User: My target is a bacterial DNA-binding transcriptional regulator of the HxlR family.

Target sequence: MSKDAGQPSCPIAQTLGVFAGKWKPEILWNLKDQRLRFNELQRAVGGVSQKMLAQQLRELQRDGLVKRIQHQSIPPHVEYEATSLIKTLEPIFGELERWYKDNAPTVRRAQKKYAKNNPS

Starting minibinder: GRLTLDYYKYSFEGESFIIINADYINKDGKEMPSWGEFFDDDGTLTAEDVLERWISLAKAIGDDDLAELFKQALEELKKNEDDEVRIVVELN

Here is the predicted structure of the unmutated complex.
């Protein structure tokens, strides 16, 4: 009898674990067609701290979606770019955006109703 | 001129790393390109090593104001043991 290692086995859950969250879609969106320096990316995403951005980028590097490039030019600087794996995710993002566009009013209405029925 | 140095030390999955970024506004008030390094905190490179190199590079490009700002930021960083430090220095 084997024990679970605590890793999700569902392919959908595995896929979402790679790019879901508050910041990763915005980071990937900004890197899909360009290389950006760390501070440029922070400004483009908006509202993210440097520590949080660094953590998100390291996770994206670990998962093969982002590459970090340290330039030894003057000034020394770090750039980030999306890897080619992003191209395989673009259709998925398109379908997610379409779903949100079609269903956000319904979801927001349900959230508002729930908040009224569950105050404090 | 004015320099904002951000220093962060962060642990991820048992490994530690350091991020240093510097935003520089020169004496004319222009926002100059930022400086930045991201490296593992494994003893082979320290934030002090990086800032000493940046001082030398600033001198090499003829920006003595920036070299002085980096020197002041380095001295302030040495006084801090926090994992997250923001230092703002200006030329007098």
């Amino acid at each position: 009898m084997s024990k679970d290692a605590g890793q999700p086995s569902c392919p959908i859950a595995q896929t979402l674990g790679v790019f879901a969250g508050k910041w990763k879609p915005e980071i990937l969106w900004n890197l899909k067609d360009q290389r950006l320096r760390f501070n440029e990316l922070q400004r483009a995403v908006g509202g993210v701290s440097q520590k949080m951005l660094a953590q998100q980028l390291r996770e994206l590097q670990r998962d093969g979606l982002v590459k970090r490039i340290q330039h030894q030019s003057i000034p020394p600087h770090v750039e980030y770019e999306a890897t080619s794996l992003i191209k395989t995710l673009e259709p998925i993002f398109g379908e997610l955006e379409r779903w949100y566009k079609d269903n956000a009013p319904t979801v927001r209405r349900a959230q508002k109703k729930y908040a009224k029925n569950n105050p404090s | 001129g004015r320099l904002t140095l951000d220093y962060y030390k962060y642990s991820f999955e048992g490994e530690s790393f350091i991020i240093i970024n510097a935003d520089y506004i020169n004496k004319d008030g222009k926002e100059m390109p930022s400086w930045g390094e991201f490296f593992d905190d494994d003893g082979t490179l320290t934030a002090e090593d990086v800032l000493e190199r940046w001082i030398s590079l600033a001198k090499a490009i003829g920006d003595d104001d920036l070299a002085e700002l980096f020197k002041q930021a380095l001295e302030e960083l040495k006084k801090n043991e926090d994992d997250e430090v923001r230092i703002v220095v200006e030329l007098n």

What is the site like?

Model: It combines a helical surface rich in basic residues, including Lys51, Arg58 and Arg62, with a strand edge and a nonpolar loop, Ile74 to Pro76. All structures and binding changes discussed here are predictions, not measurements.

User: What does D23S+P33I+E37Y do to the binder?

Model: Predicted binding is greatly reduced. All three original residues only graze the target, and the mutant has no reliable placement, so contacts don't explain the loss.

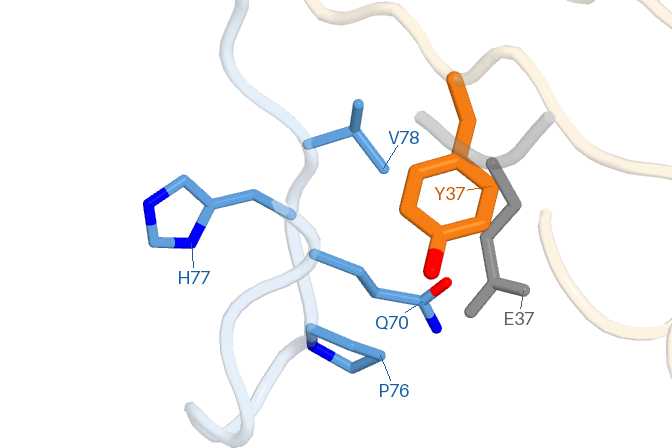
E37Y near target Gln70, Pro76 and Val78, with the old side chain gray, the new one orange and target residues blue. These views use one predicted model apiece and draw its polar contacts as dashes; only those that persist from model to model count as bonds in the text.

User: And F12Y?

Model: It is predicted to be neutral. The ring still lies against target Arg58 and Glu59, trading packing for a hydrogen bond at Arg62, while binder Asp40 loses its salt bridge. The parent sequence, meaning the best so far, stays unchanged.

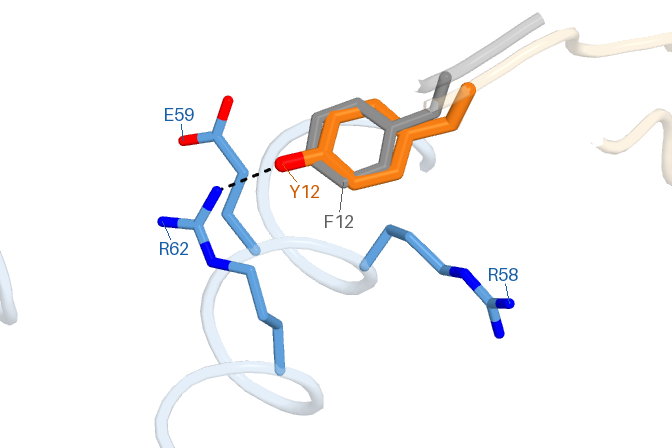
F12Y beside target Arg58, Glu59 and Arg62.

User: What about E13D+E31Y+E37Y?

Model: This mutant ranks lower. Binder Glu13 pairs with target Arg62, which a shorter aspartate might reach less easily, but there is no dependable structure to test that.

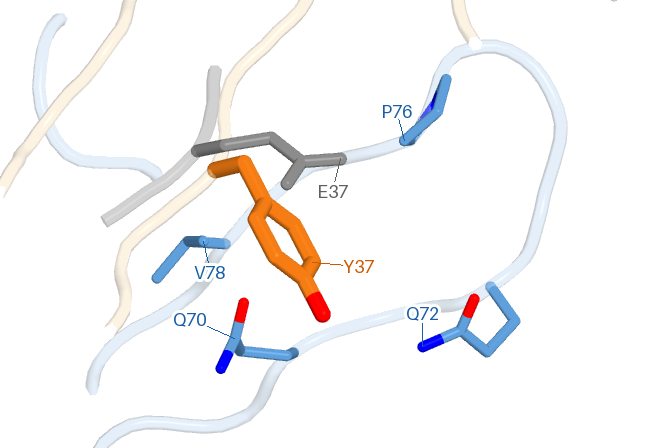
E37Y with target Gln70, Gln72, Pro76 and Val78.

User: E13Q+E37H+W54L?

Model: These are expected to hurt. They remove the charge facing target Arg62 and the large ring against target Pro76. Either could matter, though the new contacts are uncertain.

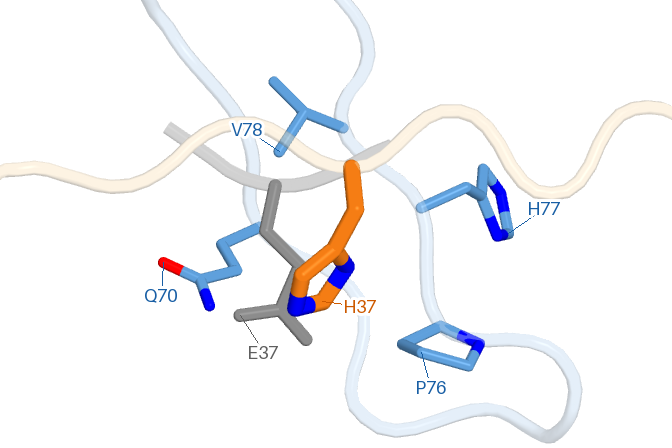
E37H near target Gln70, Pro76 and His77.

User: How does E15S+D23Q fare?

Model: It is computed to be unfavorable. Serine cannot replace the salt bridge from binder Glu15 to target Arg58, a plausible cause, although the complex cannot be modelled confidently.

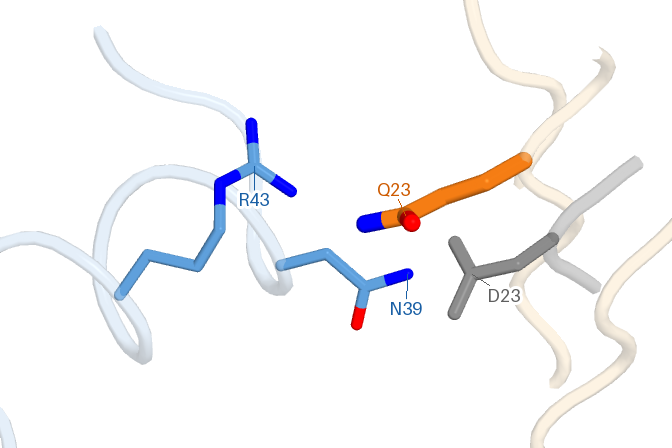
D23Q beside target Asn39 and Arg43.

User: And W35I+F39Y+E84D?

Model: Predicted binding is reduced. Binder Trp35 covers target Ile74, Pro75 and Pro76, whereas the other two positions make little or no contact. Losing that ring is the likeliest cause, but the mutant's placement is unclear.

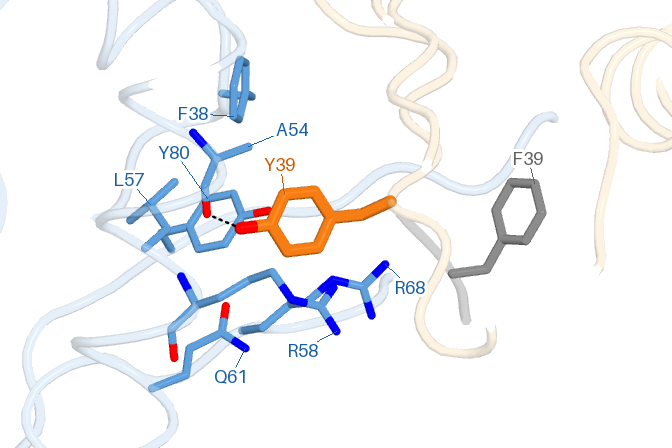
F39Y with target Phe38, Arg58, Arg68 and Tyr80.

User: What about W35K alone?

Model: It is predicted to be deleterious. No trustworthy arrangement emerges, but this single mutation suggests that the target's nonpolar loop prefers a broad ring to a flexible, charged chain.

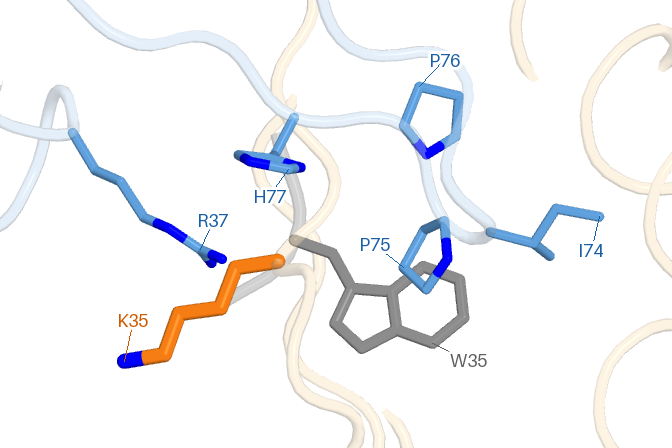
W35K beside target Ile74, Pro75 and Pro76.

User: Y8F+D23E?

Model: Predicted binding is greatly improved, and this becomes the parent sequence. Without its hydroxyl, binder Phe8 keeps its packing against target Gln50 and Lys51 and adds Phe38 and Ala54. Binder Asp23 only brushes target Asn39, while the longer Glu23 hydrogen-bonds to it and forms a salt bridge with Arg43. Either mutation may account for the gain, which comes despite lost contacts from binder Asp40 and Trp54.

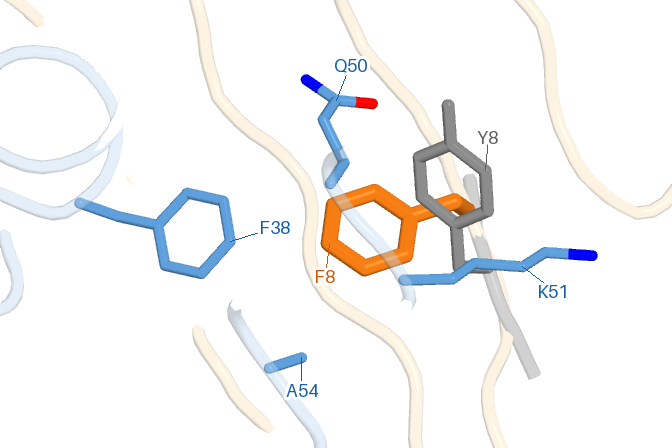
Y8F among target Phe38, Gln50, Lys51 and Ala54.

User: What does E23Y+E84Q do?

Model: It ranks far lower. Binder Tyr23 rests against target Asn39 but gives up the hydrogen bond and the Arg43 salt bridge. Binder position 84 stays peripheral, so the loss of Glu23 probably dominates.

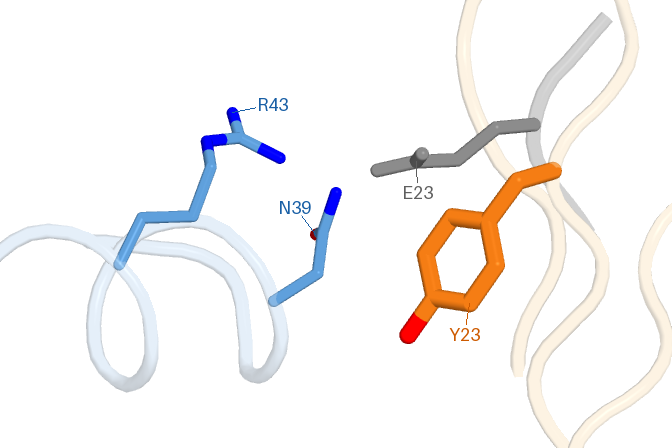
E23Y beside target Asn39 and Arg43.

User: And G36S+R53A?

Model: The pair is computed to be strongly unfavorable. Binder Ser36 gains a hydrogen bond to the target's Val78 backbone but loses glycine's backbone pairing with His77, and nearby contacts shift. Binder position 53 has no stable target contact either way, though alanine might affect the binder's own fold.

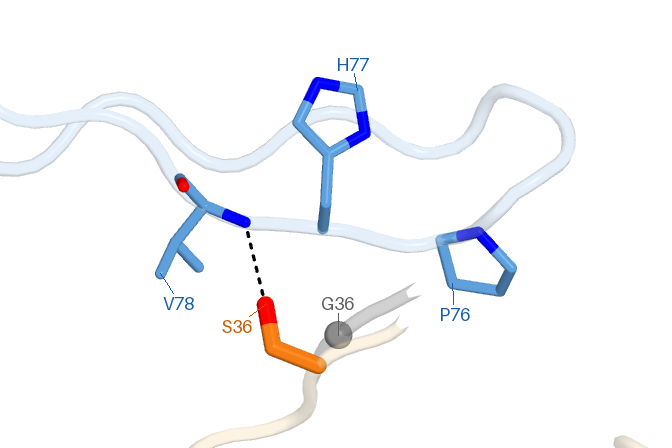
G36S along target Pro76, His77 and Val78.

User: S11T+I19Y+G36S?

Model: This is predicted to be beneficial, and all three mutations join the parent sequence. Binder Thr11 retains the backbone bond to target Gln55. Tyr19, like isoleucine, leans on target Phe38, and adds a hydrogen bond to Asn39. Here binder Ser36 preserves pairing with target Pro76 and His77 while bonding to Val78 and Gln70. Serine is thus tolerated in this setting, but its own contribution is unknown.

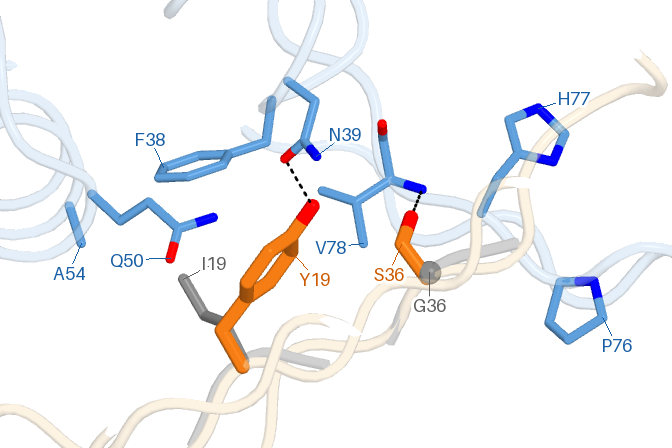
G36S and I19Y with target Phe38, Asn39, His77 and Val78.

User: How about N21S+S34W+W35Y?

Model: It is expected to hurt. Binder Ser21 largely withdraws from target Asn39, Trp34 trades hydrogen bonds to target Arg37 for packing against Asn39, and Tyr35 no longer reaches target Ile74. Any of these losses could contribute.

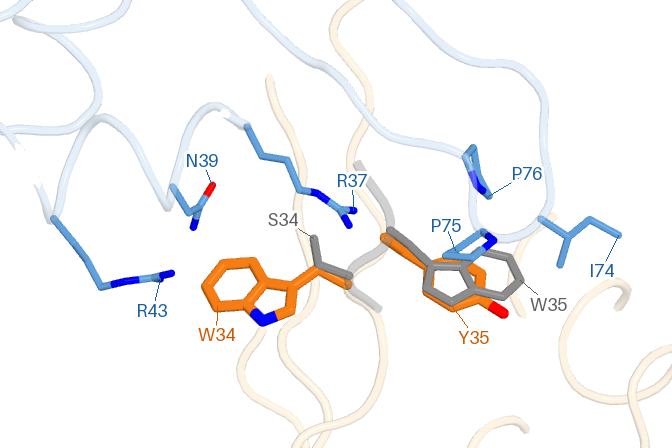
S34W and W35Y near target Arg37, Asn39, Ile74 and Pro75.

User: And S36I?

Model: Predicted binding is sharply reduced. Isoleucine touches target Phe38 and retains the Pro76 backbone bond, but loses those to His77, Val78 and Gln70. Binder Glu23 also loses its salt bridge. A bulky, branched side chain seems to disturb the strand pairing and shift the interface.

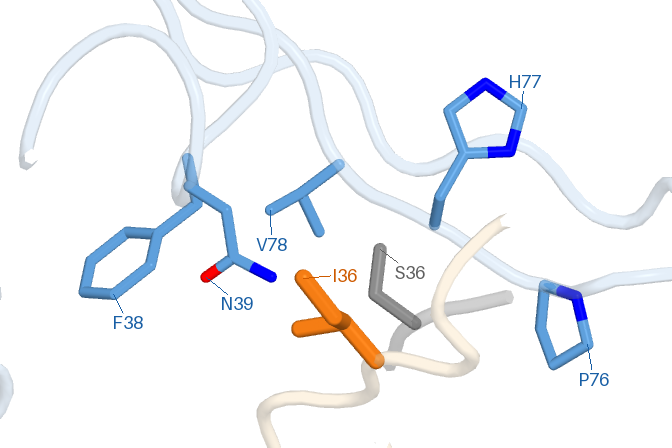
S36I with target Phe38, Pro76, His77 and Val78.

User: What about F38E in the binder?

Model: It ranks higher and is carried into the parent sequence. The old ring lies against target Phe38, Arg68, Val78 and Tyr80, whereas glutamate forms salt bridges with Arg58 and Arg68. Matching those charges apparently outweighs the lost packing and the lost bond from binder Tyr19 to target Asn39.

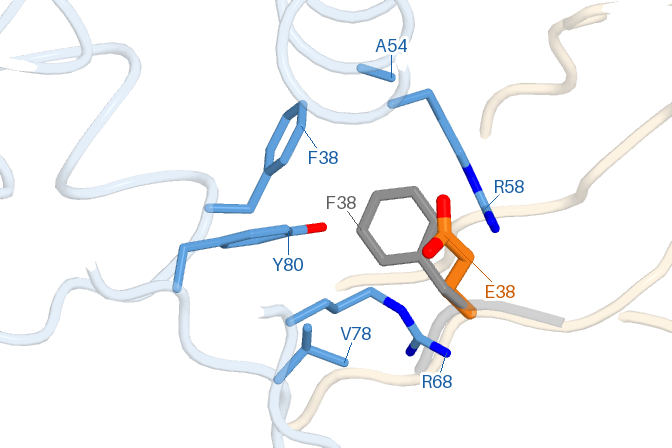
F38E among target Phe38, Arg58, Arg68 and Tyr80.

User: F8Q+Y10W+S36Q?

Model: This mutant is predicted to be highly deleterious. Polar Gln8 bonds to the target's Lys51 backbone but abandons Phe38 and Ala54. Binder Trp10 loses tyrosine's hydrogen bond to target Arg58, and Gln36 loses backbone pairing with target His77. Their effects cannot be separated.

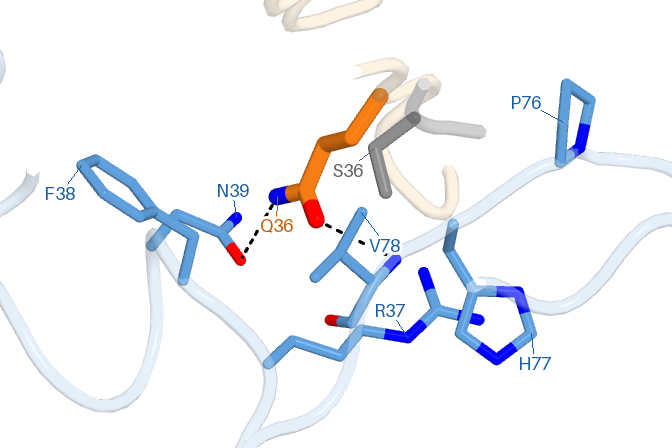
S36Q near target Pro76, His77 and Val78.

User: And F12N+S34D?

Model: It is computed to be unfavorable. The smaller Asn12 keeps contact with target Arg58 but loses Glu59 and Arg62. Binder Asp34 holds target Arg37 only through its backbone, so the added charge does not appear to replace serine's side-chain bond.

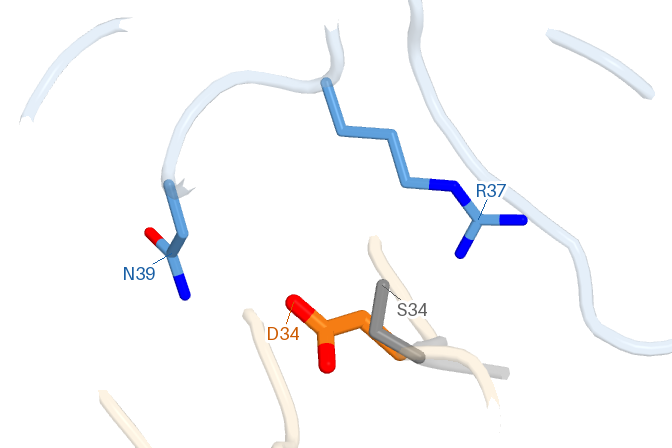
S34D beside target Arg37 and Asn39.

User: What does K9D+E37I do?

Model: Predicted binding is essentially unchanged, so the parent sequence stays. Binder position 9 hardly meets target Lys51 with either charge, and Ile37 gives up glutamate's packing against target Pro76 at little apparent cost.

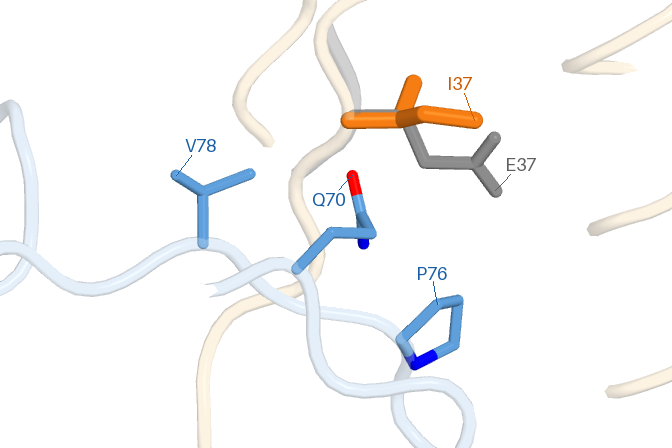
E37I near target Gln70, Pro76 and Val78.

User: And L57F?

Model: It is predicted to be neutral and is not kept. Leucine touches target Ile74 and phenylalanine also reaches Pro76, but the extra contact brings no clear gain.

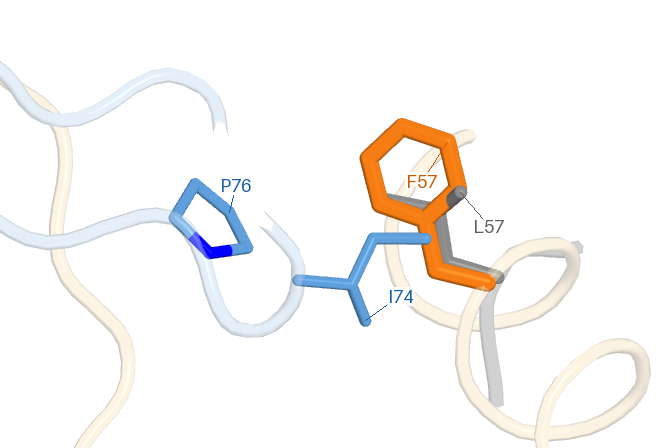
L57F beside target Ile74 and Pro76.

User: Which design ranks highest overall?

Model: The one carrying Y8F+S11T+I19Y+D23E+G36S+F38E, which ranks far above the start and has a confidently predicted interface.

Its sequence: GRLTLDYFKYTFEGESFIYINAEYINKDGKEMPSWSEEFDDDGTLTAEDVLERWISLAKAIGDDDLAELFKQALEELKKNEDDEVRIVVELN

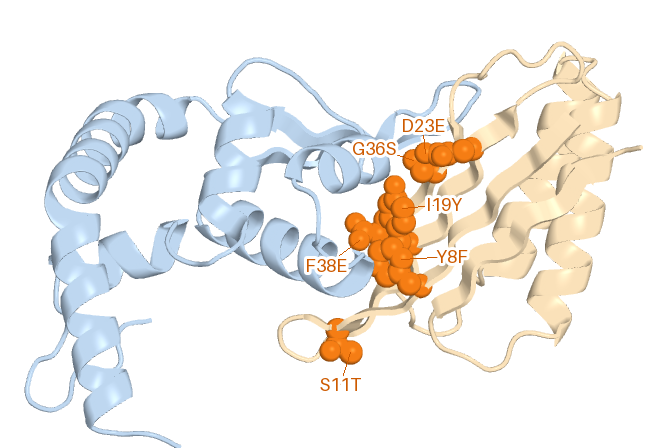
The whole final complex, with the target pale blue, the binder pale orange and side chains that differ from the start as orange spheres.

User: What does this target want from a binder?

Model: The predictions favor aromatic rings at binder positions 8, 10 and 12 against the target's helical surface, and Trp35 over its nonpolar loop. They also favor glutamates that reach target arginines: Glu13 to Arg62, Glu23 to Arg43, and Glu38 to Arg58 and Arg68. Binder position 36 appears to need a small residue that preserves strand pairing, and Ser34 suits hydrogen bonding to target Arg37.

They disfavor bulk at binder position 36, replacing Trp35, polar substitutes for the rings at 8 and 12, and removing those paired glutamates. The preferences at 35, 36 and 38 have support from single mutations, while the others are inferred mainly from combinations.